User: A histidine sits amid the site this antibody Fv is modelled to bind on a Spiroplasma S1 motif domain-containing protein. What surrounds it?

Target: MGTIVNITITKIVDFGAFCDAEIDGKIYKGLIHISEIADAYVTNVADYVTVGQQMDGYVISVDESKDQAKLSLKRVSQ

Starting design: VH: QITLKESGPTLVKPTQTLTLTCTVSGFSLTEYGVHWIRQPPGKALEWLGVISMDGSEHYNAAFMSRLTITKDNSKNQVVLTMNNMDPVDTATYYCARGDYWSEALDYWGQGTLVTVSS VL: DIQMTQSPSSLSASVGDRVTITCKASQDVIILLAWYQQKPGKAPKLLIYDASKRFTGVPDRFSGSGYGTDFTFTISSLQPEDIATYFCQQNDRFPFTFGQGTKLEIK

Here is the predicted structure of the unmutated complex.
């Protein structure tokens, strides 16, 4: 997709952060994989995001059959 | 067809360094992480670590002082290096692909038994 | 580390029986739990992920449920080819630890 959307962080796990992403009026279940949080090795996802936080996310891809979206924080700023 | 295959020596002497190569096919190492798991004979599976799609590494703290995972995306190879092998490290070593959404291990190699003895 | 404890360690059942295996996590893992089947001499195969979702190609007789720390794996009607050891694994926090396994035999 390549668009920037508003996301809300819903759960933090060691491999990333789950979020709700609103894309074209529809809510998707998003994941920000730990590899997409910052341009450095991220050792602790909670250092970058907090549950309930609203922020911008870059949409890497969308799976319409499962209402899922892959998100990036590091690609928002390029 | 997604496949992973472990290769390397099957017999290692105590104190030596183990090097195992996982060769993958049917998916890109830039899109999926690869995990290493071992299983001592008759015992539970032990998670060793993962190399993520961006090349970042995360290790089980019990092994991290002697464990290194690297990869070459263009060769479809992930390499496990474990220093200072001991007879208690005798196990079948597996590489497995981590699912993007859950990090469940959706495809596994057949495994290779590594025996550590004098 | 999060410890995963399975019950029972072994069981024997007849073809057609309903089989239930439990897995307890020492800390809350929400639904980030997977179940694997391992036949003798073979690598594990993923059956269930996210506590309850069947992986591609897994027969309907395999199911999972649970939330938090208490998880259940069920085979609704045991088949001869289901002889294996079954493992749970949590995927919430590193290291992604496994249960000790449950050996299932057909009597």
């Amino acid at each position: 997709m390549g668009t920037i959307v508003n996301i809300t962080i819903t759960k933090i796990v060691d491999f990333g952060a789950f979020c709700d992403a609103e894309i074209d009026g529809k809510i998707y279940k998003g994941l920000i994989h730990i590899s997409e949080i910052a341009d450095a090795y991220v050792t602790n996802v909670a250092d970058y995001v907090t549950v309930g936080q609203q922020m911008d996310g870059y949409v890497i891809s969308v799976d319409e059959s499962k209402d899922q979206a892959k998100l990036s924080l590091k690609r928002v700023s390029q | 067809q997604i496949t992973l295959k472990e290769s390397g020596p099957t017999l290692v002497k105590p104190t030596q360094t183990l090097t195992l190569t996982c060769t993958v096919s049917g998916f890109s190492l830039t899109e999926y992480g690869v995990h290493w798991i071992r299983q001592p004979p008759g015992k539970a599976l032990e998670w060793l670590g993962v190399i993520s799609m961006d090349g970042s590494e995360h290790y089980n703290a019990a092994f991290m002082s002697r464990l290194t995972i690297t990869k070459d995306n263009s060769k479809n190879q992930v390499v496990l290096t474990m220093n200072n092998m001991d007879p208690v490290d005798t196990a079948t070593y597996y590489c497995a692909r981590g699912d993007y959404w859950s990090e469940a291990l959706d495809y596994w190699g057949q495994g290779t038994l590594v025996t550590v003895s004098s | 580390d999060i410890q995963m404890t399975q019950s029972p360690s072994s069981l024997s059942a007849s073809v057609g029986d309903r089989v239930t295996i439990t897995c307890k996590a020492s800390q809350d893992v929400i639904i980030l739990l997977a179940w694997y089947q391992q036949k003798p001499g073979k690598a594990p195969k993923l059956l269930i992920y996210d506590a309850s979702k069947r992986f591609t190609g897994v027969p309907d007789r395999f199911s999972g449920s649970g939330y938090g720390t208490d998880f259940t794996f069920t085979i609704s009607s045991l088949q001869p080819e289901d002889i294996a050891t079954y493992f749970c694994q949590q995927n919430d926090r590193f290291p992604f630890t496994f249960g000790q396994g449950t050996k299932l035999e057909i009597k």

Reply: Target His33 meets H:Met53, H:Tyr100 and H:Glu103, while the light chain covers Lys11, Val13 and Asp14. H: and L: mark the binder's heavy and light chains, numbered sequentially, and unprefixed residues are the target's. All structures and binding effects here are computed, not measured in a laboratory.

User: What does H:G55K do to binding?

Reply: Predicted binding holds steady. Neither glycine nor lysine at this CDR-H2 position keeps contact with the target, and the start remains the working design.

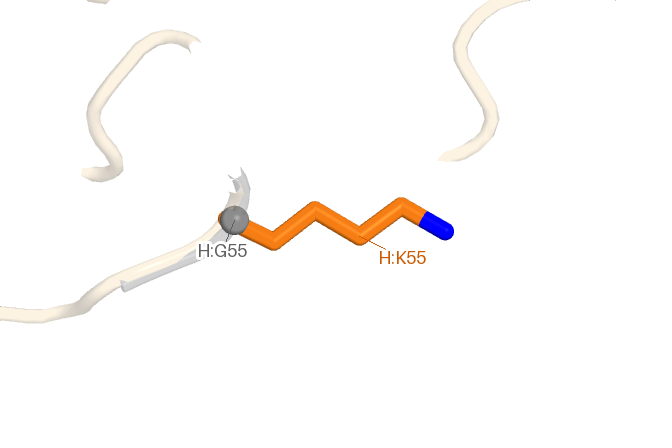
H:G55K, with the old side chain gray and the new orange; target residues, blue in other close-ups, are too distant to appear. Dashes in these pictures mark polar contacts in a single prediction; the text goes by what most predictions agree on, which may be fewer bonds.

User: How does H:S52Y affect recognition of the target?

Reply: Predicted recognition improves greatly. In CDR-H2, serine only grazes His33 and Ile34, whereas tyrosine rests against both, probably burying more surface. H:Trp101 also gains contact with Gly30, though H:Glu103 loses its hydrogen bond to His33. This mutant becomes the working design.

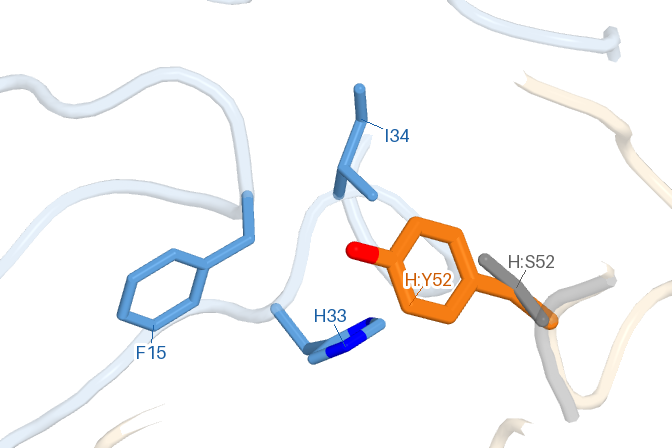
H:S52Y beside target Phe15, His33 and Ile34.

User: Which way does affinity move with L:R93L?

Reply: Sharply downward in the prediction, so arginine stays. Both side chains lie against Asp14 from CDR-L3, so packing alone doesn't explain it. Losing a positive charge beside that acid is the likely cost.

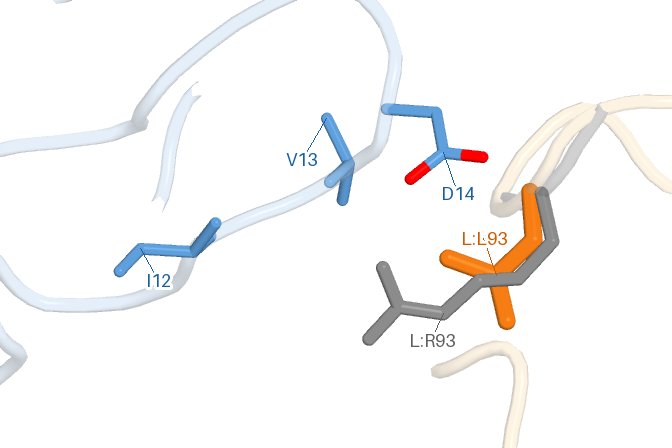
L:R93L with target Ile12, Val13 and Asp14.

User: What does H:E57A/H:W101F do to binding?

Reply: It strengthens predicted binding, and both swaps carry forward. H:Ala57 makes a backbone hydrogen bond to Tyr41, where glutamate has no lasting contact. In CDR-H3, phenylalanine gives up Gly30 but keeps Leu31, Gln68, Ala69 and Lys70. Elsewhere, H:His58 gains Tyr41 and L:Leu32 gains Phe18. Neither swap can be credited alone.

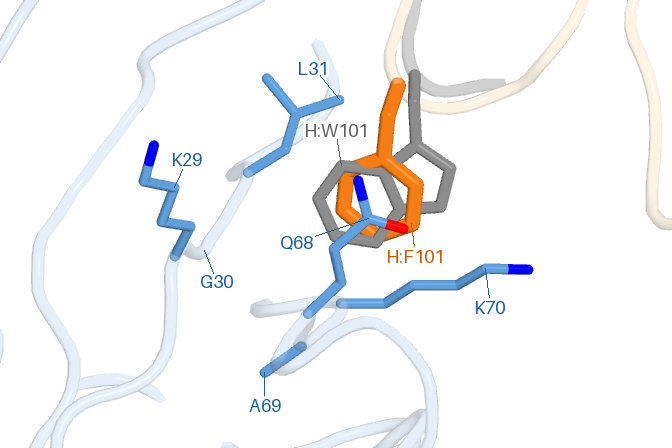
H:W101F among target Gly30, Leu31, Gln68, Ala69 and Lys70.

User: How does recognition respond to H:G98D/H:E103S/L:N91S/L:D92F?

Reply: It looks essentially the same in the model, and none is kept. H:Asp98 newly brushes His33, while both serines meet Phe15 much as their predecessors do. L:Phe92 adds contact with Val13, but L:Phe96 loses Phe15, perhaps offsetting it.

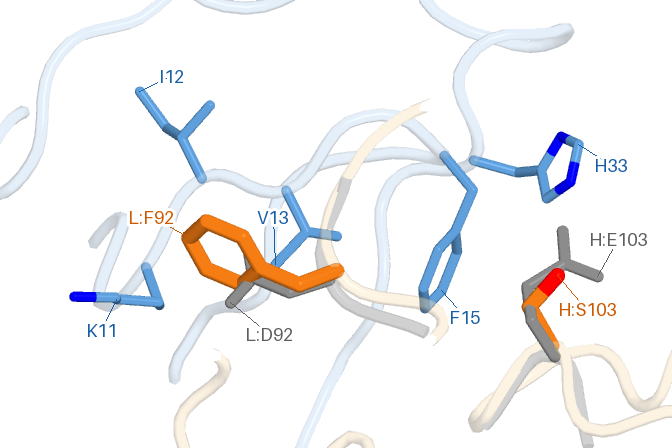
L:D92F and H:E103S with target Lys11, Val13, Phe15 and His33.

User: Where does affinity go with H:M53Q/H:H58F/L:I30D/L:D92F?

Reply: Predicted affinity stays put, as does the working design. H:Gln53 only skims His33 and Ser35, where methionine presses on His33. H:Phe58 adds Ile34 but lacks histidine's hydrogen bond to Tyr41. In CDR-L1, L:Asp30 adds a salt bridge to Lys11, and L:Phe92 again gains Val13 as L:Phe96 loses Phe15. Gains and losses may cancel.

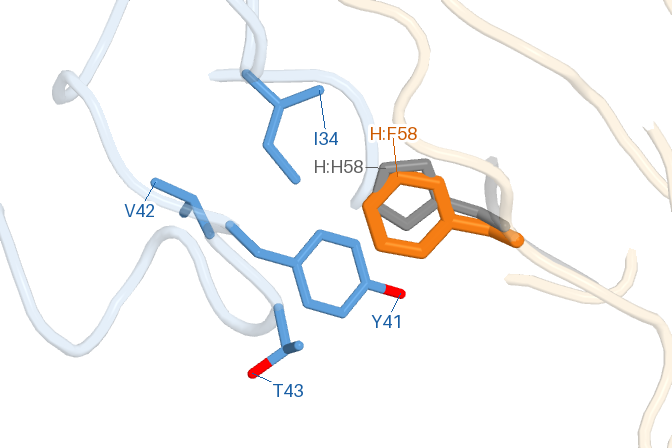
H:H58F near target Ile34, Tyr41 and Val42.

User: What does H:D54S do to binding?

Reply: It weakens predicted binding severely, so aspartate stays. Aspartate sits against Ser35, whereas serine holds no stable contact. The binder shifts position, and H:His58 no longer rests on Tyr41. Serine may be too short to brace this part of CDR-H2.

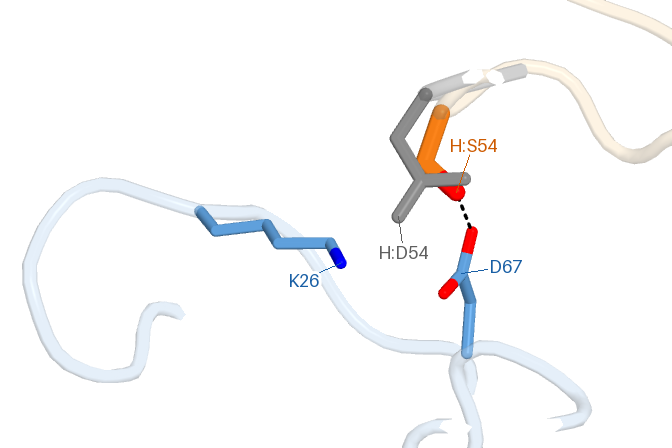
H:D54S, with the old binder overlaid on the new pose and target Lys26 and Asp67 drawn.

User: Does L:Y49I alter recognition?

Reply: Modelled recognition is about the same. This framework tyrosine only grazes Lys66, so isoleucine's lack of contact probably costs little. Tyrosine stays.

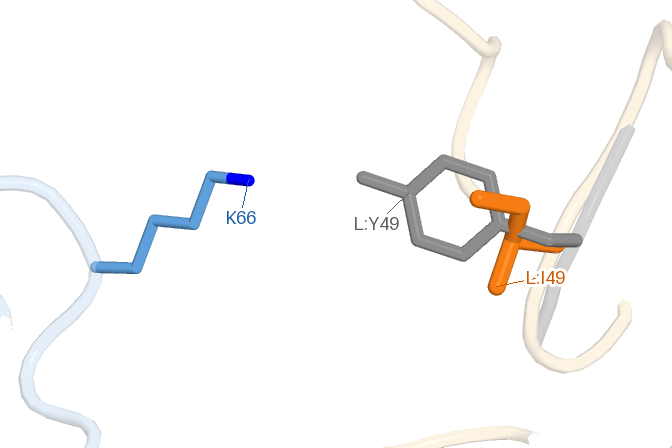
L:Y49I beside target Lys66.

User: Which direction does affinity take with H:S56T?

Reply: Neither, by prediction. Both small hydroxyl side chains lie against Tyr41, and the extra methyl seems to add little. Serine stays.

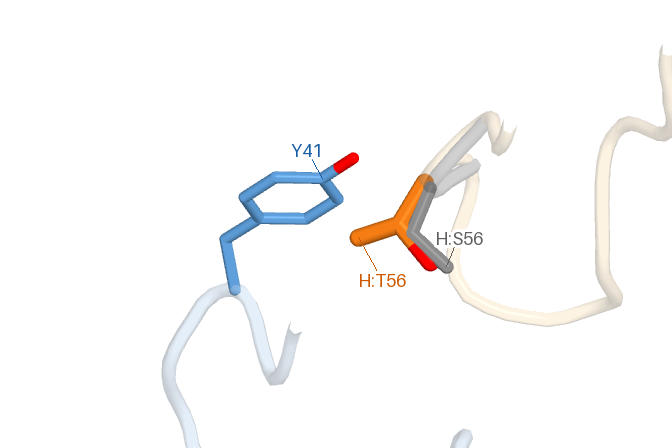
H:S56T beside target Tyr41.

User: What does L:D92T/L:F96W do to binding?

Reply: Nothing notable is predicted, and neither is kept. Threonine adds Val13 and preserves the backbone hydrogen bond with Asp14. Tryptophan covers Phe15 as phenylalanine does, while L:Leu32 loses Phe18.

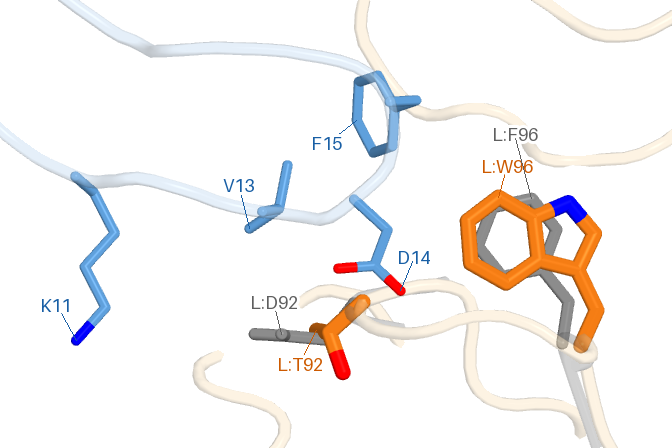
L:D92T/L:F96W with target Lys11, Val13, Asp14 and Phe15.

User: How well does H:Y52V/H:H58Y recognise the target?

Reply: About as well as the working design in the model, so it is set aside. Valine keeps His33 and Ile34 and adds Ser35, suggesting that this packing needs no ring. H:Tyr58 rests on Ile34 and Tyr41, and hydrogen-bonds to the Val42 backbone instead of Tyr41. H:Glu103 regains its bond to His33. One swap could be masking the other.

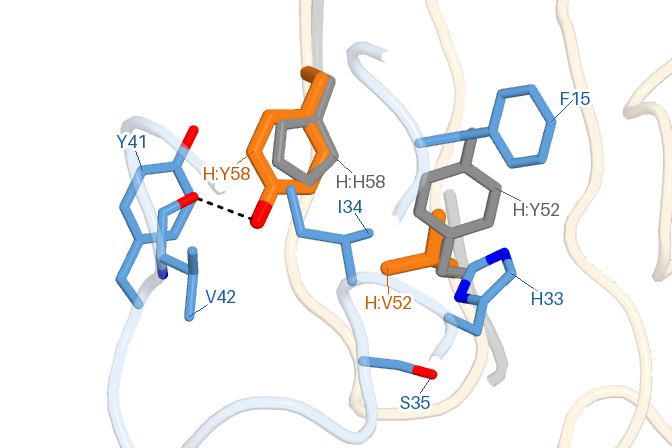
H:Y52V/H:H58Y with target His33, Ile34, Ser35, Tyr41 and Val42.

User: Which way does affinity move with H:D54N/H:H58Y/H:E103S/L:I30D?

Reply: Upward in the prediction, and all four join the working design. H:Tyr58 again adds Ile34 and bonds to the Val42 backbone. The others preserve existing packing: H:Asn54 on Ser35, H:Ser103 on Phe15 and L:Asp30 on Lys11. Asparagine matches aspartate's size, so reach may matter more than charge there. Tyrosine changes the contacts most, but this mutant doesn't isolate its effect.

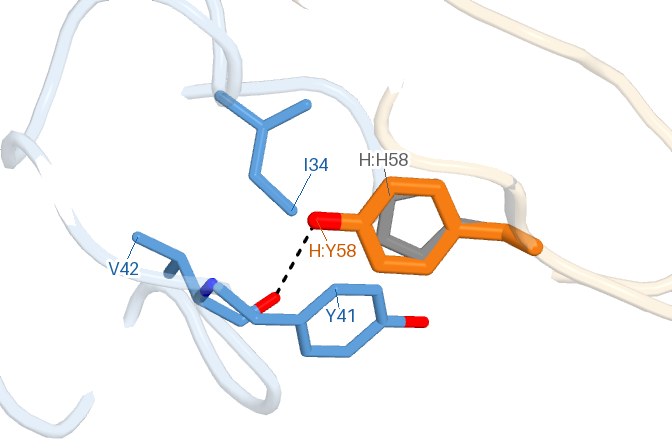
H:H58Y with target Ile34, Tyr41 and Val42.

User: What does L:N91S do to binding by itself?

Reply: Computed binding holds steady. Either residue only brushes Phe15, and although L:Leu32 gains contact with that residue, the swap isn't kept.

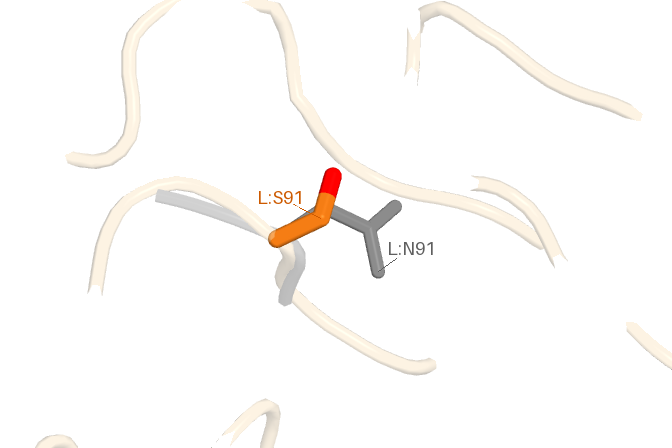
L:N91S, with no target residue near enough to draw.

User: How does H:Y52W affect recognition?

Reply: Predicted recognition hardly changes. Tryptophan keeps His33 and Ile34 and reaches Phe15, while H:Tyr58 settles against Val42. Tyrosine apparently fills the space well enough, and it stays.

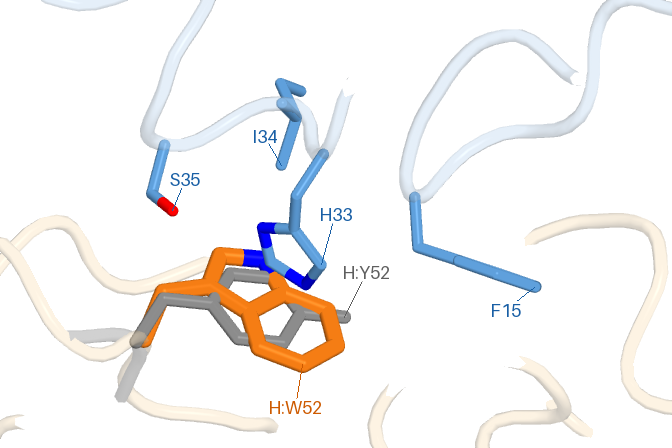
H:Y52W with target Phe15, His33, Ile34 and Ser35.

User: Where does affinity go with H:Y58G?

Reply: Downward in the model, so tyrosine stays. Glycine forfeits the packing on Ile34 and Tyr41 and the hydrogen bond to Val42, and L:Phe96 loses Phe15. This patch seems to need a substantial side chain.

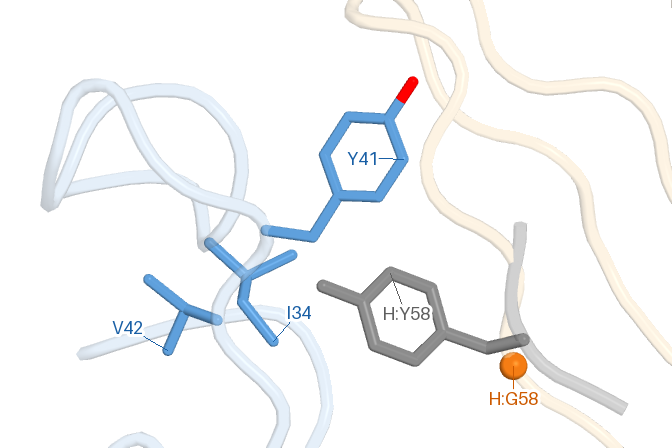
H:Y58G with target Ile34, Tyr41 and Val42.

User: What does L:D92M do to binding?

Reply: Nothing notable, by prediction, and it isn't kept. Methionine trades the salt bridge that aspartate now makes with Lys11 for packing on Val13. The backbone bond with Asp14 persists.

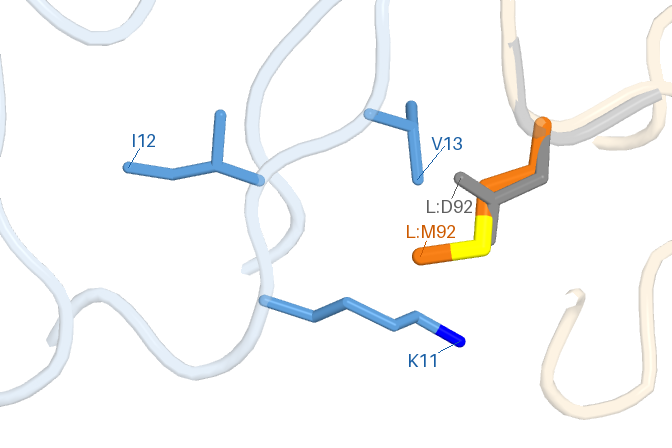
L:D92M near target Lys11, Ile12 and Val13.

User: How does recognition fare with L:D92E?

Reply: It is predicted to be essentially the same. Glutamate keeps both the Lys11 salt bridge and the Asp14 backbone bond, so its extra length seems immaterial. Aspartate stays.

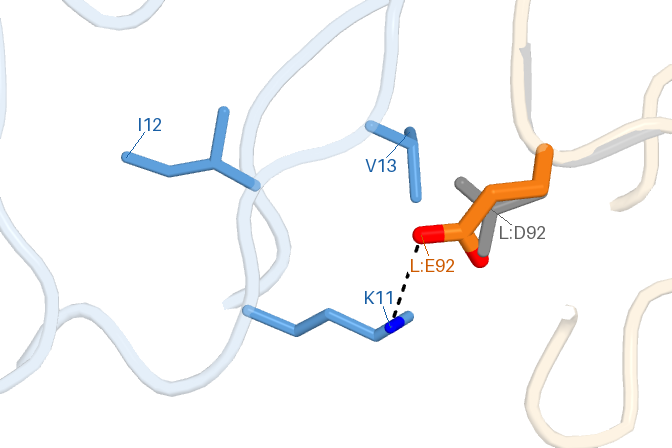
L:D92E near target Lys11, Ile12 and Val13.

User: Which design comes out best, and what does this target want?

Reply: The best carries H:S52Y/H:D54N/H:E57A/H:H58Y/H:W101F/H:E103S/L:I30D. It is predicted to bind far better than the start, with a confidently modelled interface.

Final design: VH: QITLKESGPTLVKPTQTLTLTCTVSGFSLTEYGVHWIRQPPGKALEWLGVIYMNGSAYYNAAFMSRLTITKDNSKNQVVLTMNNMDPVDTATYYCARGDYFSSALDYWGQGTLVTVSS VL: DIQMTQSPSSLSASVGDRVTITCKASQDVDILLAWYQQKPGKAPKLLIYDASKRFTGVPDRFSGSGYGTDFTFTISSLQPEDIATYFCQQNDRFPFTFGQGTKLEIK

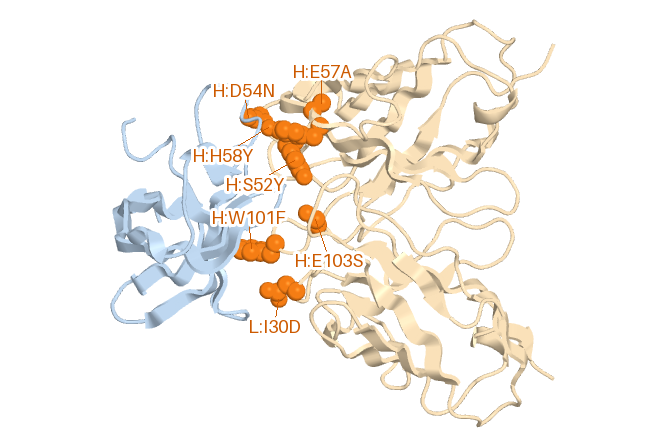
The final complex, with the target pale blue, the binder pale orange and side chains that differ from the start as orange spheres.

The predictions favor a CDR-H2 that covers His33, Ile34, Ser35 and Tyr41. That means more hydrophobic bulk than serine at H:52, where tryptophan adds nothing over tyrosine, and aspartate or asparagine at H:54. H:Ala57 supplies a backbone bond, and a ring suits H:58, with tyrosine also reaching the Val42 backbone. In CDR-H3, aromatic H:Tyr100 and H:Phe101 cover Leu31 and Lys70.

On the light chain, they favor positively charged L:Arg93, which forms a salt bridge with Asp14 in the final model, flanked by backbone bonds from L:92 and L:Phe94. The side chain at L:92 can vary widely, and the swaps at H:55, H:56, L:49 and L:91 make little difference. For predicted binding, avoid leucine at L:93, serine at H:52 or H:54, and glycine at H:58.